Scientist: The target is a bacterial DUF2283 domain-containing protein, and the site spans several strands and their neighboring loops. The binder is a nanobody, numbered sequentially rather than by an antibody scheme.

Target: MKKVLYSKPYSYLVIEKDQDLYLTYFTGGPVEIDICVKLTKDKKSVIDKEGEVSITKIIEALKSDRNEMLSRRVTPSVRP

Starting binder: EVQLVESGGGLVQAGGSLRLSCVASGIDIEYRRMAWYRQPPGNERDWVATIMLDHPKYADSVKGRFTVSRDNAKNTLYLQMNSLEPEDTATYYCWDGSNGIWGQGTLVTVSS

Backbone model:
Amino acid sequence: MKKVLYSKPYSYLVIEKDQDLYLTYFTGGPVEIDICVKLTKDKKSVIDKEGEVSITKIIEALKSDRNEMLSRRVTPSVRP
Amino acid sequence: EVQLVESGGGLVQAGGSLRLSCVASGIDIEYRRMAWYRQPPGNERDWVATIMLDHPKYADSVKGRFTVSRDNAKNTLYLQMNSLEPEDTATYYCWDGSNGIWGQGTLVTVSS
């Protein structure tokens, strides 16, 4: 079962699937490519407390570290 | 199987209005970046409007005249086109930005 916990238009979705937490975010462009990573359990607690600020920080870290993004990327991206 | 089916195109006089529909199947469009593009005869495909959730965006050439919207219950994307001009003549395509899927297109002809 999938549930959207947090969303921001054009930016991201945070999705719970089978008790795991996923962040799907968008890279822009005319054909938009999404990138999906699985989040650790400690990240859920941080997101619940800090909201968008923590989600934005996670996305910026992934954008700045391609190797980290690729090591965590889930394909196909999790969607509602 | 993801499918997008456009309808509502036709011949209309300048100054007139049309509403295009795009019925989606195989996806729930609510959380998807959905868009309208158009291809004028002999030209490249141009972006018209995009919507995700309740946040539309428009090309400068159509702002104030076109409105993109959706009906989640019908899983349908709409493009309301008012104050049509001959330059709006094109085949209009629905697009699922998340999957890169195009509809078949619906032709709009605006006569002067």

Colleague: All structures and changes in binding here come from computer predictions, with no laboratory measurements.

Scientist: The first candidate gives the binder's CDR1 loop isoleucine in place of Tyr31 and serine in place of Arg32. Tyr31 lies against target Val4, Leu13 and Pro80, while Arg32 sits near target Arg79. What happens?

Colleague: Predicted binding is stronger, and this becomes the running best. The pose shifts: Ile31 meets target Lys2, Leu13 and Ile15, and Ser32 has no lasting partner. Binder Asp28 and Glu30 gain salt bridges to Lys2, though binder Arg33 loses one to target Glu32. Removing repulsion between the arginines may help, but neither mutation is tested alone.

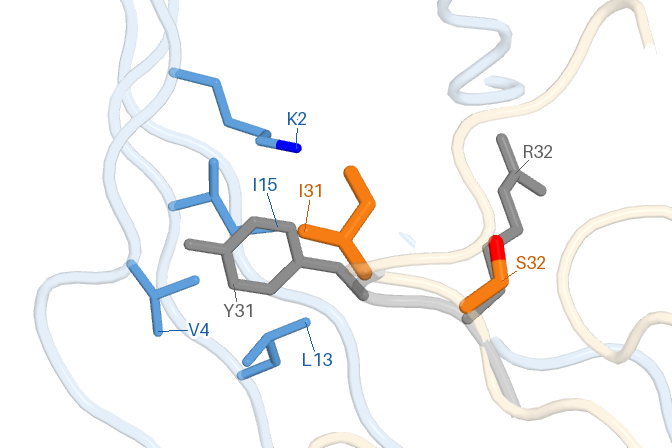
Isoleucine in place of Tyr31 and serine in place of Arg32 near target Lys2, Val4, Leu13 and Ile15, with old side chains gray, new ones orange and target residues blue. Dashes in these pictures mark polar contacts in a single prediction; some don't hold up in repeat predictions, and the text doesn't count them.

Scientist: What about tyrosine in place of Glu30, phenylalanine in place of Thr50 and alanine in place of Gly100? Glu30 pairs with target Lys2, Thr50 in CDR2 rests on target Tyr10, and Gly100 in CDR3 grazes target Ile33.

Colleague: That candidate is far inferior by the score and is dropped. It has no reliable placement, so new contacts are unknown. A lost salt bridge or crowding at Tyr10 could be responsible.

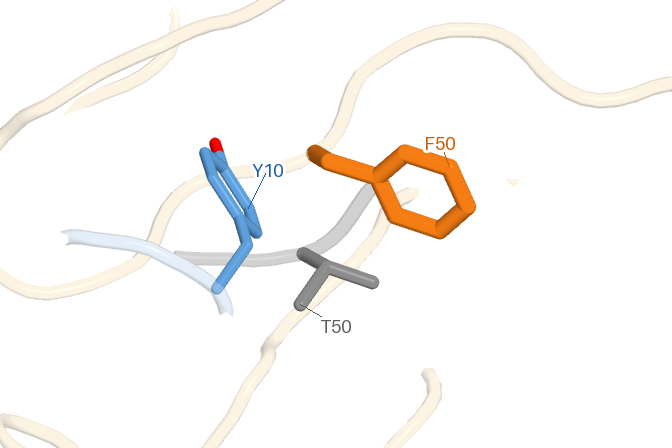
Phenylalanine in place of Thr50, beside target Tyr10.

Scientist: And asparagine in place of Glu30 with isoleucine in place of Gly100, at those same Lys2 and Ile33 contacts?

Colleague: Predicted binding is much weaker, with an uncertain pose, so the running best stands. Both candidates remove the charge at 30 and add a side chain at 100; either could matter.

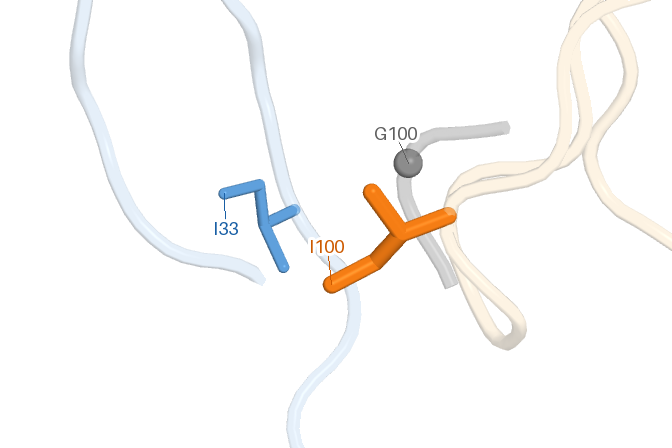
Isoleucine in place of Gly100, beside target Ile33.

Scientist: Next come valine in place of Ile27 and threonine in place of Asn99. Ile27 brushes target Ser77 and Val78, and Asn99 brushes target Ile33 and Pro76.

Colleague: These are predicted to stabilize the complex, and both carry forward. Val27 settles against Ser77, while Thr99 lightly touches target Ile33, Thr75 and Val78. Binder Val2 now meets Val78, and binder Gly26 and Asp28 form backbone-to-backbone hydrogen bonds with target Arg79 and Ser77, respectively. The pair may let CDR1 lie closer along this loop.

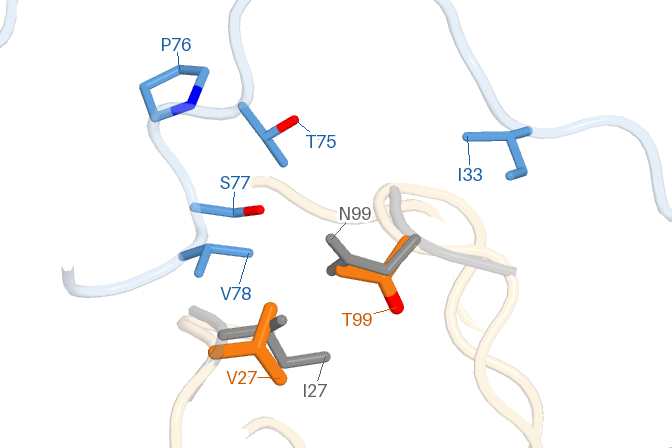
Threonine in place of Asn99 and valine in place of Ile27, near target Ile33 and Thr75 through Val78.

Scientist: How about asparagine in place of Ser32, leucine in place of Met52 and glutamate in place of Asp54? Ser32 skims target Ser77, and Asp54 has no consistent partner. Met52 nestles among target Pro9, Tyr10, Leu13 and Phe26, with a backbone hydrogen bond to Tyr10.

Colleague: This candidate is superior by the score and becomes the running best. Leu52 keeps those contacts except Leu13, Asn32 still skims Ser77, and Glu54 stays free. Binder Val27 gains contact with target Val78, and binder Arg33 with target Asp34, while some other CDR1 packing disappears. The contacts don't clearly explain the gain.

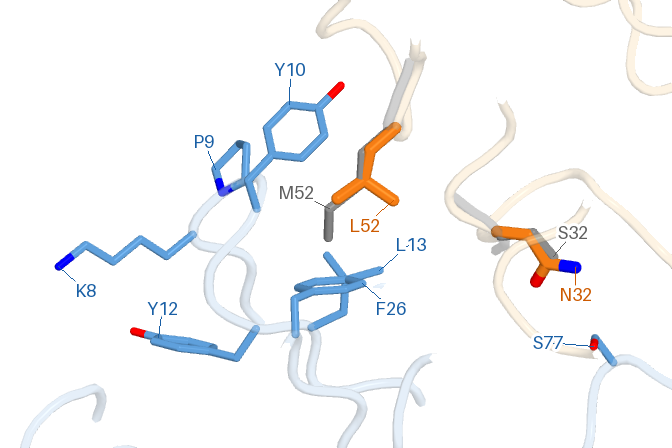
Leucine in place of Met52 and asparagine in place of Ser32, with target Pro9, Tyr10, Leu13, Phe26 and Ser77.

Scientist: Consider proline in place of Val27, threonine in place of Ile31 and glycine in place of Ser98. Val27 contacts target Ser77 and Val78, Ile31 contacts target Lys2 and Ile15, and Ser98 hydrogen-bonds to Ser77.

Colleague: The set is computed to be unfavorable and isn't kept. Thr31 hydrogen-bonds to Lys2, and Gly98's backbone to target Arg79, but Pro27 only grazes Ser77, and both CDR1 backbone bonds vanish. The new bonds apparently don't compensate, and proline may distort the loop.

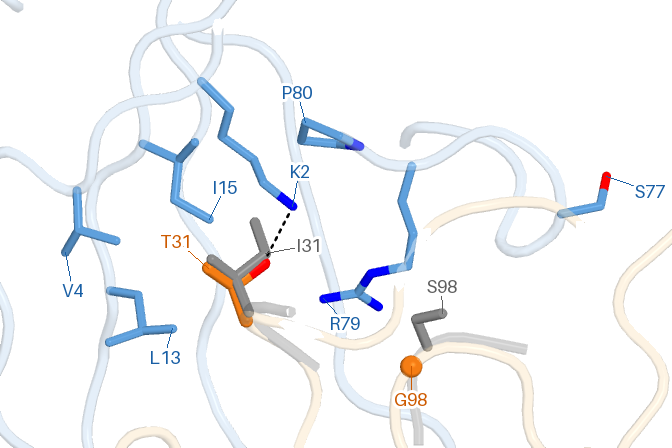
Threonine in place of Ile31 and glycine in place of Ser98, near target Lys2, Ile15, Ser77 and Arg79.

Scientist: What of isoleucine in place of Asp28 and histidine in place of Ser98? Both old residues hydrogen-bond to target Ser77, and Asp28 forms salt bridges with target Lys2 and Arg79.

Colleague: They are predicted to destabilize the complex greatly, leaving no dependable pose, and are discarded. Isoleucine cannot pair with those positive charges, and histidine may be too bulky.

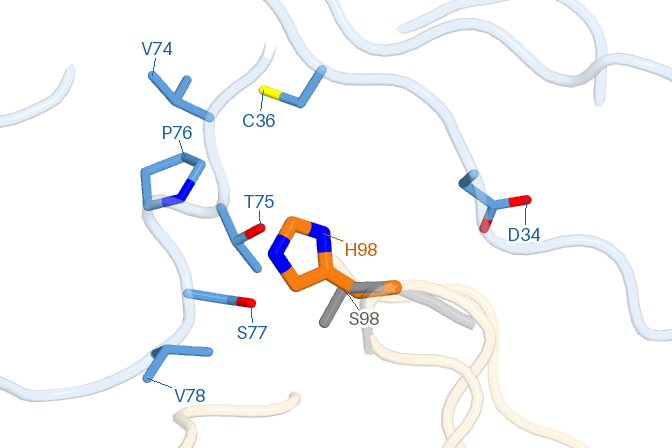
Histidine in place of Ser98, overlaid on the earlier pose near target Asp34 and Ser77.

Scientist: Then aspartate in place of Gly26, arginine in place of Gly97 and serine in place of Thr99? The glycines bond backbone to backbone with target Arg79 and Asp34, respectively; Thr99 brushes target Ile33, Thr75 and Val78.

Colleague: Predicted binding is far weaker, and the running best holds. The pose is unresolved, but side chains at the glycine positions could obstruct close backbone approach.

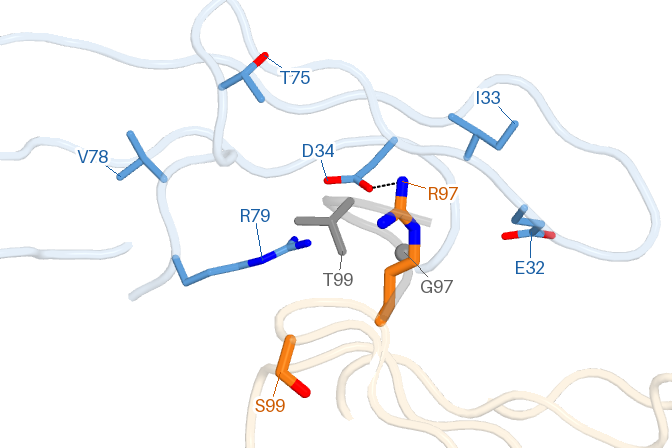
Arginine in place of Gly97 and serine in place of Thr99, near target Ile33, Asp34 and Thr75.

Scientist: Suppose we have methionine in place of Leu52 and glutamine in place of Gly97. Leu52 sits against target Pro9, Tyr10 and Phe26, and Gly97 bonds to target Asp34.

Colleague: That is far inferior by the score and is set aside, with no trustworthy pose. Methionine is accommodated in earlier candidates, so suspicion falls more on glutamine.

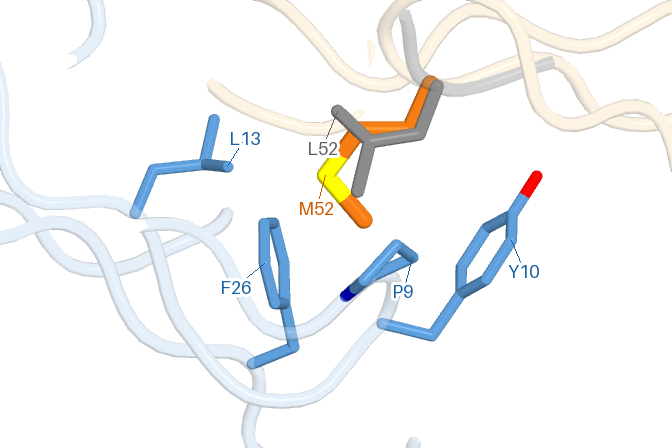
Methionine in place of Leu52, overlaid near target Pro9, Tyr10, Leu13 and Phe26.

Scientist: Within CDR2, what about tryptophan in place of Ile51, valine in place of Leu53 and alanine in place of Pro56? Ile51 and Pro56 graze target Tyr10; Leu53 grazes target Val4, Ser7 and Leu13.

Colleague: The combination is computed to be highly unfavorable and is dropped. No clear pose emerges, and such light contacts explain little; perhaps these residues support the loop's shape.

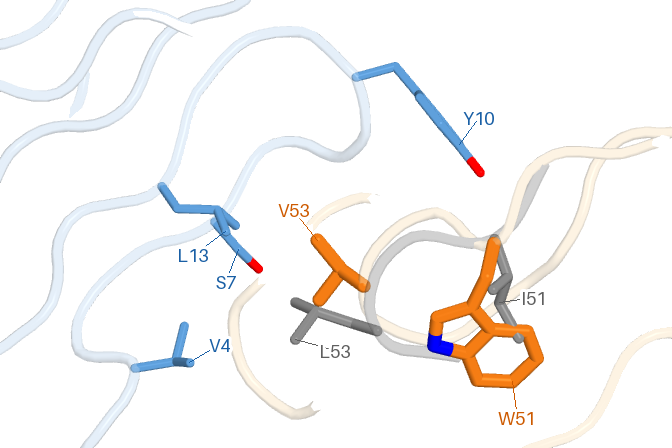
Valine in place of Leu53 and tryptophan in place of Ile51, overlaid near target Val4, Ser7, Tyr10 and Leu13.

Scientist: And leucine in place of Ile31, which meets target Lys2 and Ile15, with arginine in place of Ser98, which bonds to target Ser77?

Colleague: Predicted binding is much weaker, so neither stays. The placement is uncertain. Arginine may not fit where serine does, though leucine's different branching could also matter.

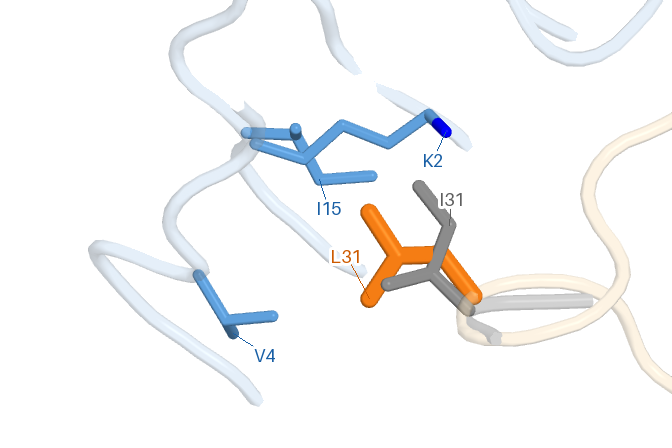
Leucine in place of Ile31, overlaid near target Lys2, Val4 and Ile15.

Scientist: What follows from phenylalanine in place of Leu52, beside target Pro9, Tyr10 and Phe26, and tyrosine in place of Gly100, beside target Ile33?

Colleague: The pair is predicted to destabilize the complex severely and is rejected. Without a credible pose, crowding by either ring is only an inference.

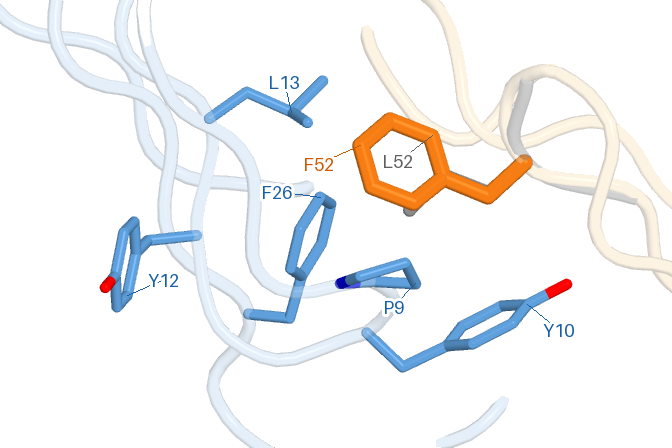
Phenylalanine in place of Leu52, overlaid near target Pro9, Tyr10 and Phe26.

Scientist: Now take tryptophan in place of Asp28, glycine in place of Leu52 and lysine in place of Trp95. Asp28 bridges target Lys2 and Arg79, Leu52 covers the target's Tyr10 patch, and Trp95 leans on target Val31 and Glu32.

Colleague: By the score it is far inferior, and the running best remains. It cannot be placed reliably, plausibly because it gives up salt bridges and two nonpolar contact surfaces together.

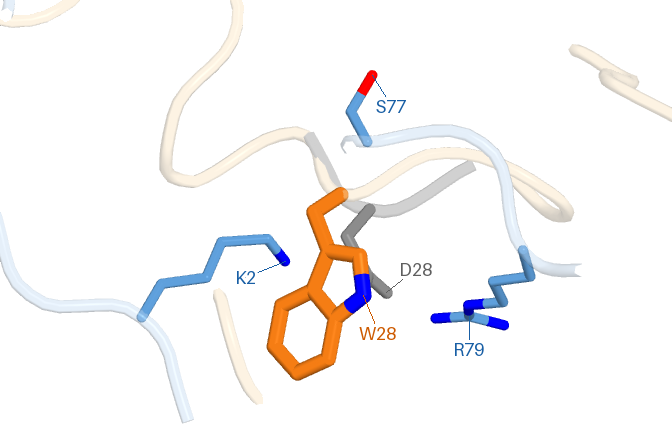
Tryptophan in place of Asp28, overlaid near target Lys2, Ser77 and Arg79.

Scientist: What about tyrosine in place of Ile31, arginine in place of Asn32 and methionine in place of Leu52? On the target, Ile31 touches Lys2 and Ile15, Asn32 skims Ser77, and Leu52 covers the Tyr10 patch.

Colleague: Restoring these starting residues is computed to be strongly unfavorable, so they aren't kept. The pose is doubtful, but the result fits the earlier gain from replacing Tyr31 and Arg32 together.

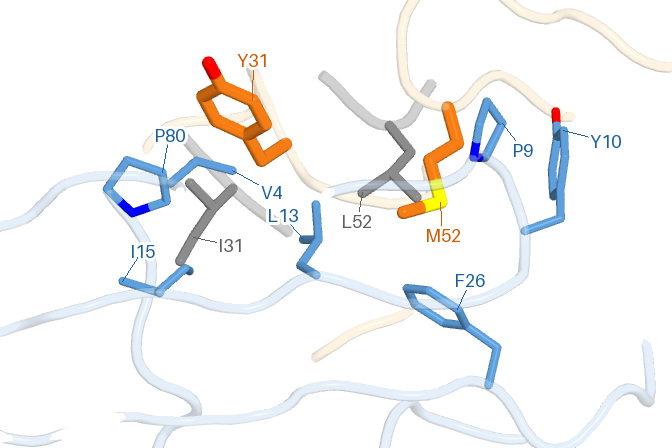
Methionine in place of Leu52 and tyrosine in place of Ile31, near target Val4, Tyr10, Leu13 and Phe26.

Scientist: How about serine in place of Leu52, proline in place of Leu53 and aspartate in place of Pro56? Leu52 presses on target Tyr10, Pro56 grazes it, and Leu53 brushes the target's strands.

Colleague: Predicted binding is far weaker, and the candidate is discarded with its pose unsettled. Serine offers less nonpolar surface, and relocating proline may reshape CDR2.

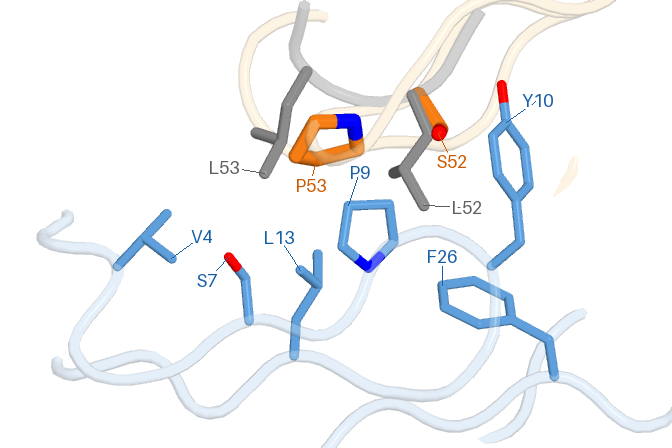
Serine in place of Leu52 and proline in place of Leu53, overlaid near target Val4, Ser7, Tyr10 and Phe26.

Scientist: And serine in place of Gly26, the backbone partner of target Arg79, with threonine in place of Leu52, on the target's Tyr10 patch?

Colleague: That is greatly inferior by the score, so the running best is unchanged. No firm pose results. Threonine may cover the patch poorly, or position 26 may need glycine's flexibility.

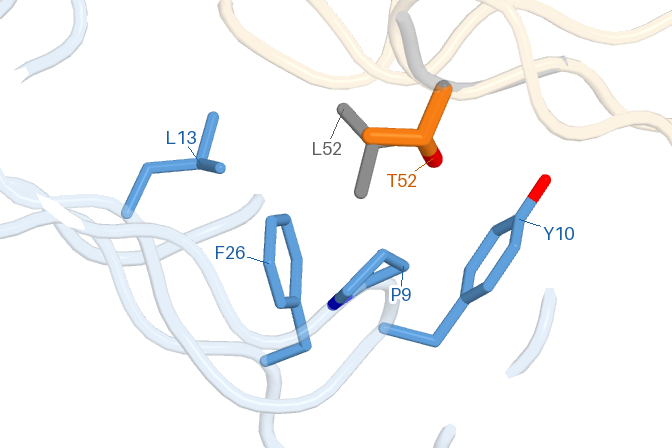
Threonine in place of Leu52, overlaid near target Pro9, Tyr10 and Phe26.

Scientist: What of glutamate in place of Asp28, between target Lys2 and Arg79, and leucine in place of Gly97, bonded to target Asp34?

Colleague: They are predicted to destabilize the complex sharply and are dropped. The pose is unreliable. Glutamate keeps the charge, which points toward the loss of glycine, although its extra length could also hurt.

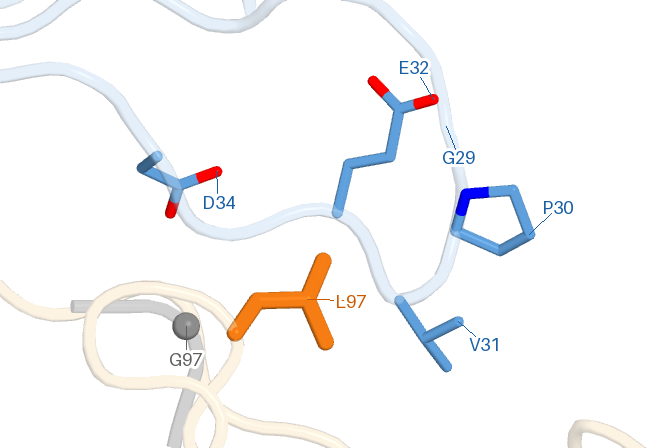
Leucine in place of Gly97, overlaid near target Val31, Glu32 and Asp34.

Scientist: Which design is best overall?

Colleague: The fifth candidate, carrying Val27, Ile31, Asn32, Leu52, Glu54 and Thr99. Its predicted binding is far stronger than the starting binder's, and its interface is modelled with confidence.

Final binder: EVQLVESGGGLVQAGGSLRLSCVASGVDIEINRMAWYRQPPGNERDWVATILLEHPKYADSVKGRFTVSRDNAKNTLYLQMNSLEPEDTATYYCWDGSTGIWGQGTLVTVSS

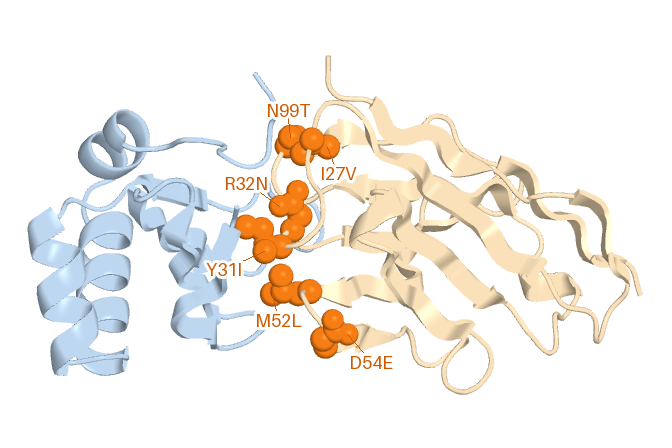
The whole final complex, with the target pale blue, the binder pale orange and side chains that differ from the start as orange spheres.

Scientist: So what does this target want from a binder?

Colleague: The predictions favor a CDR1 that pairs its backbone with target Ser77 and Arg79, using Gly26, a compact Val27, and Asp28 between target Lys2 and Arg79. They also favor aliphatic Ile31 against target Ile15, together with a neutral residue at 32.

The target's Pro9, Tyr10 and Phe26 patch suits a medium nonpolar side chain such as Leu52, flanked by binder Thr50, His55 and Lys57. Binder Arg33 supplies a positive partner for target Asp34 and hydrogen bonds to the adjoining loop, while the aromatic binder residues Tyr37, Trp95 and Trp102 surround target Val31. In CDR3, small residues are favored at Gly97, Ser98 and Gly100.

The predictions argue against enlarging those glycines, removing the acids near target Lys2, or putting a small, polar or aromatic residue at binder position 52. Every candidate combines mutations, so these individual preferences remain inferences.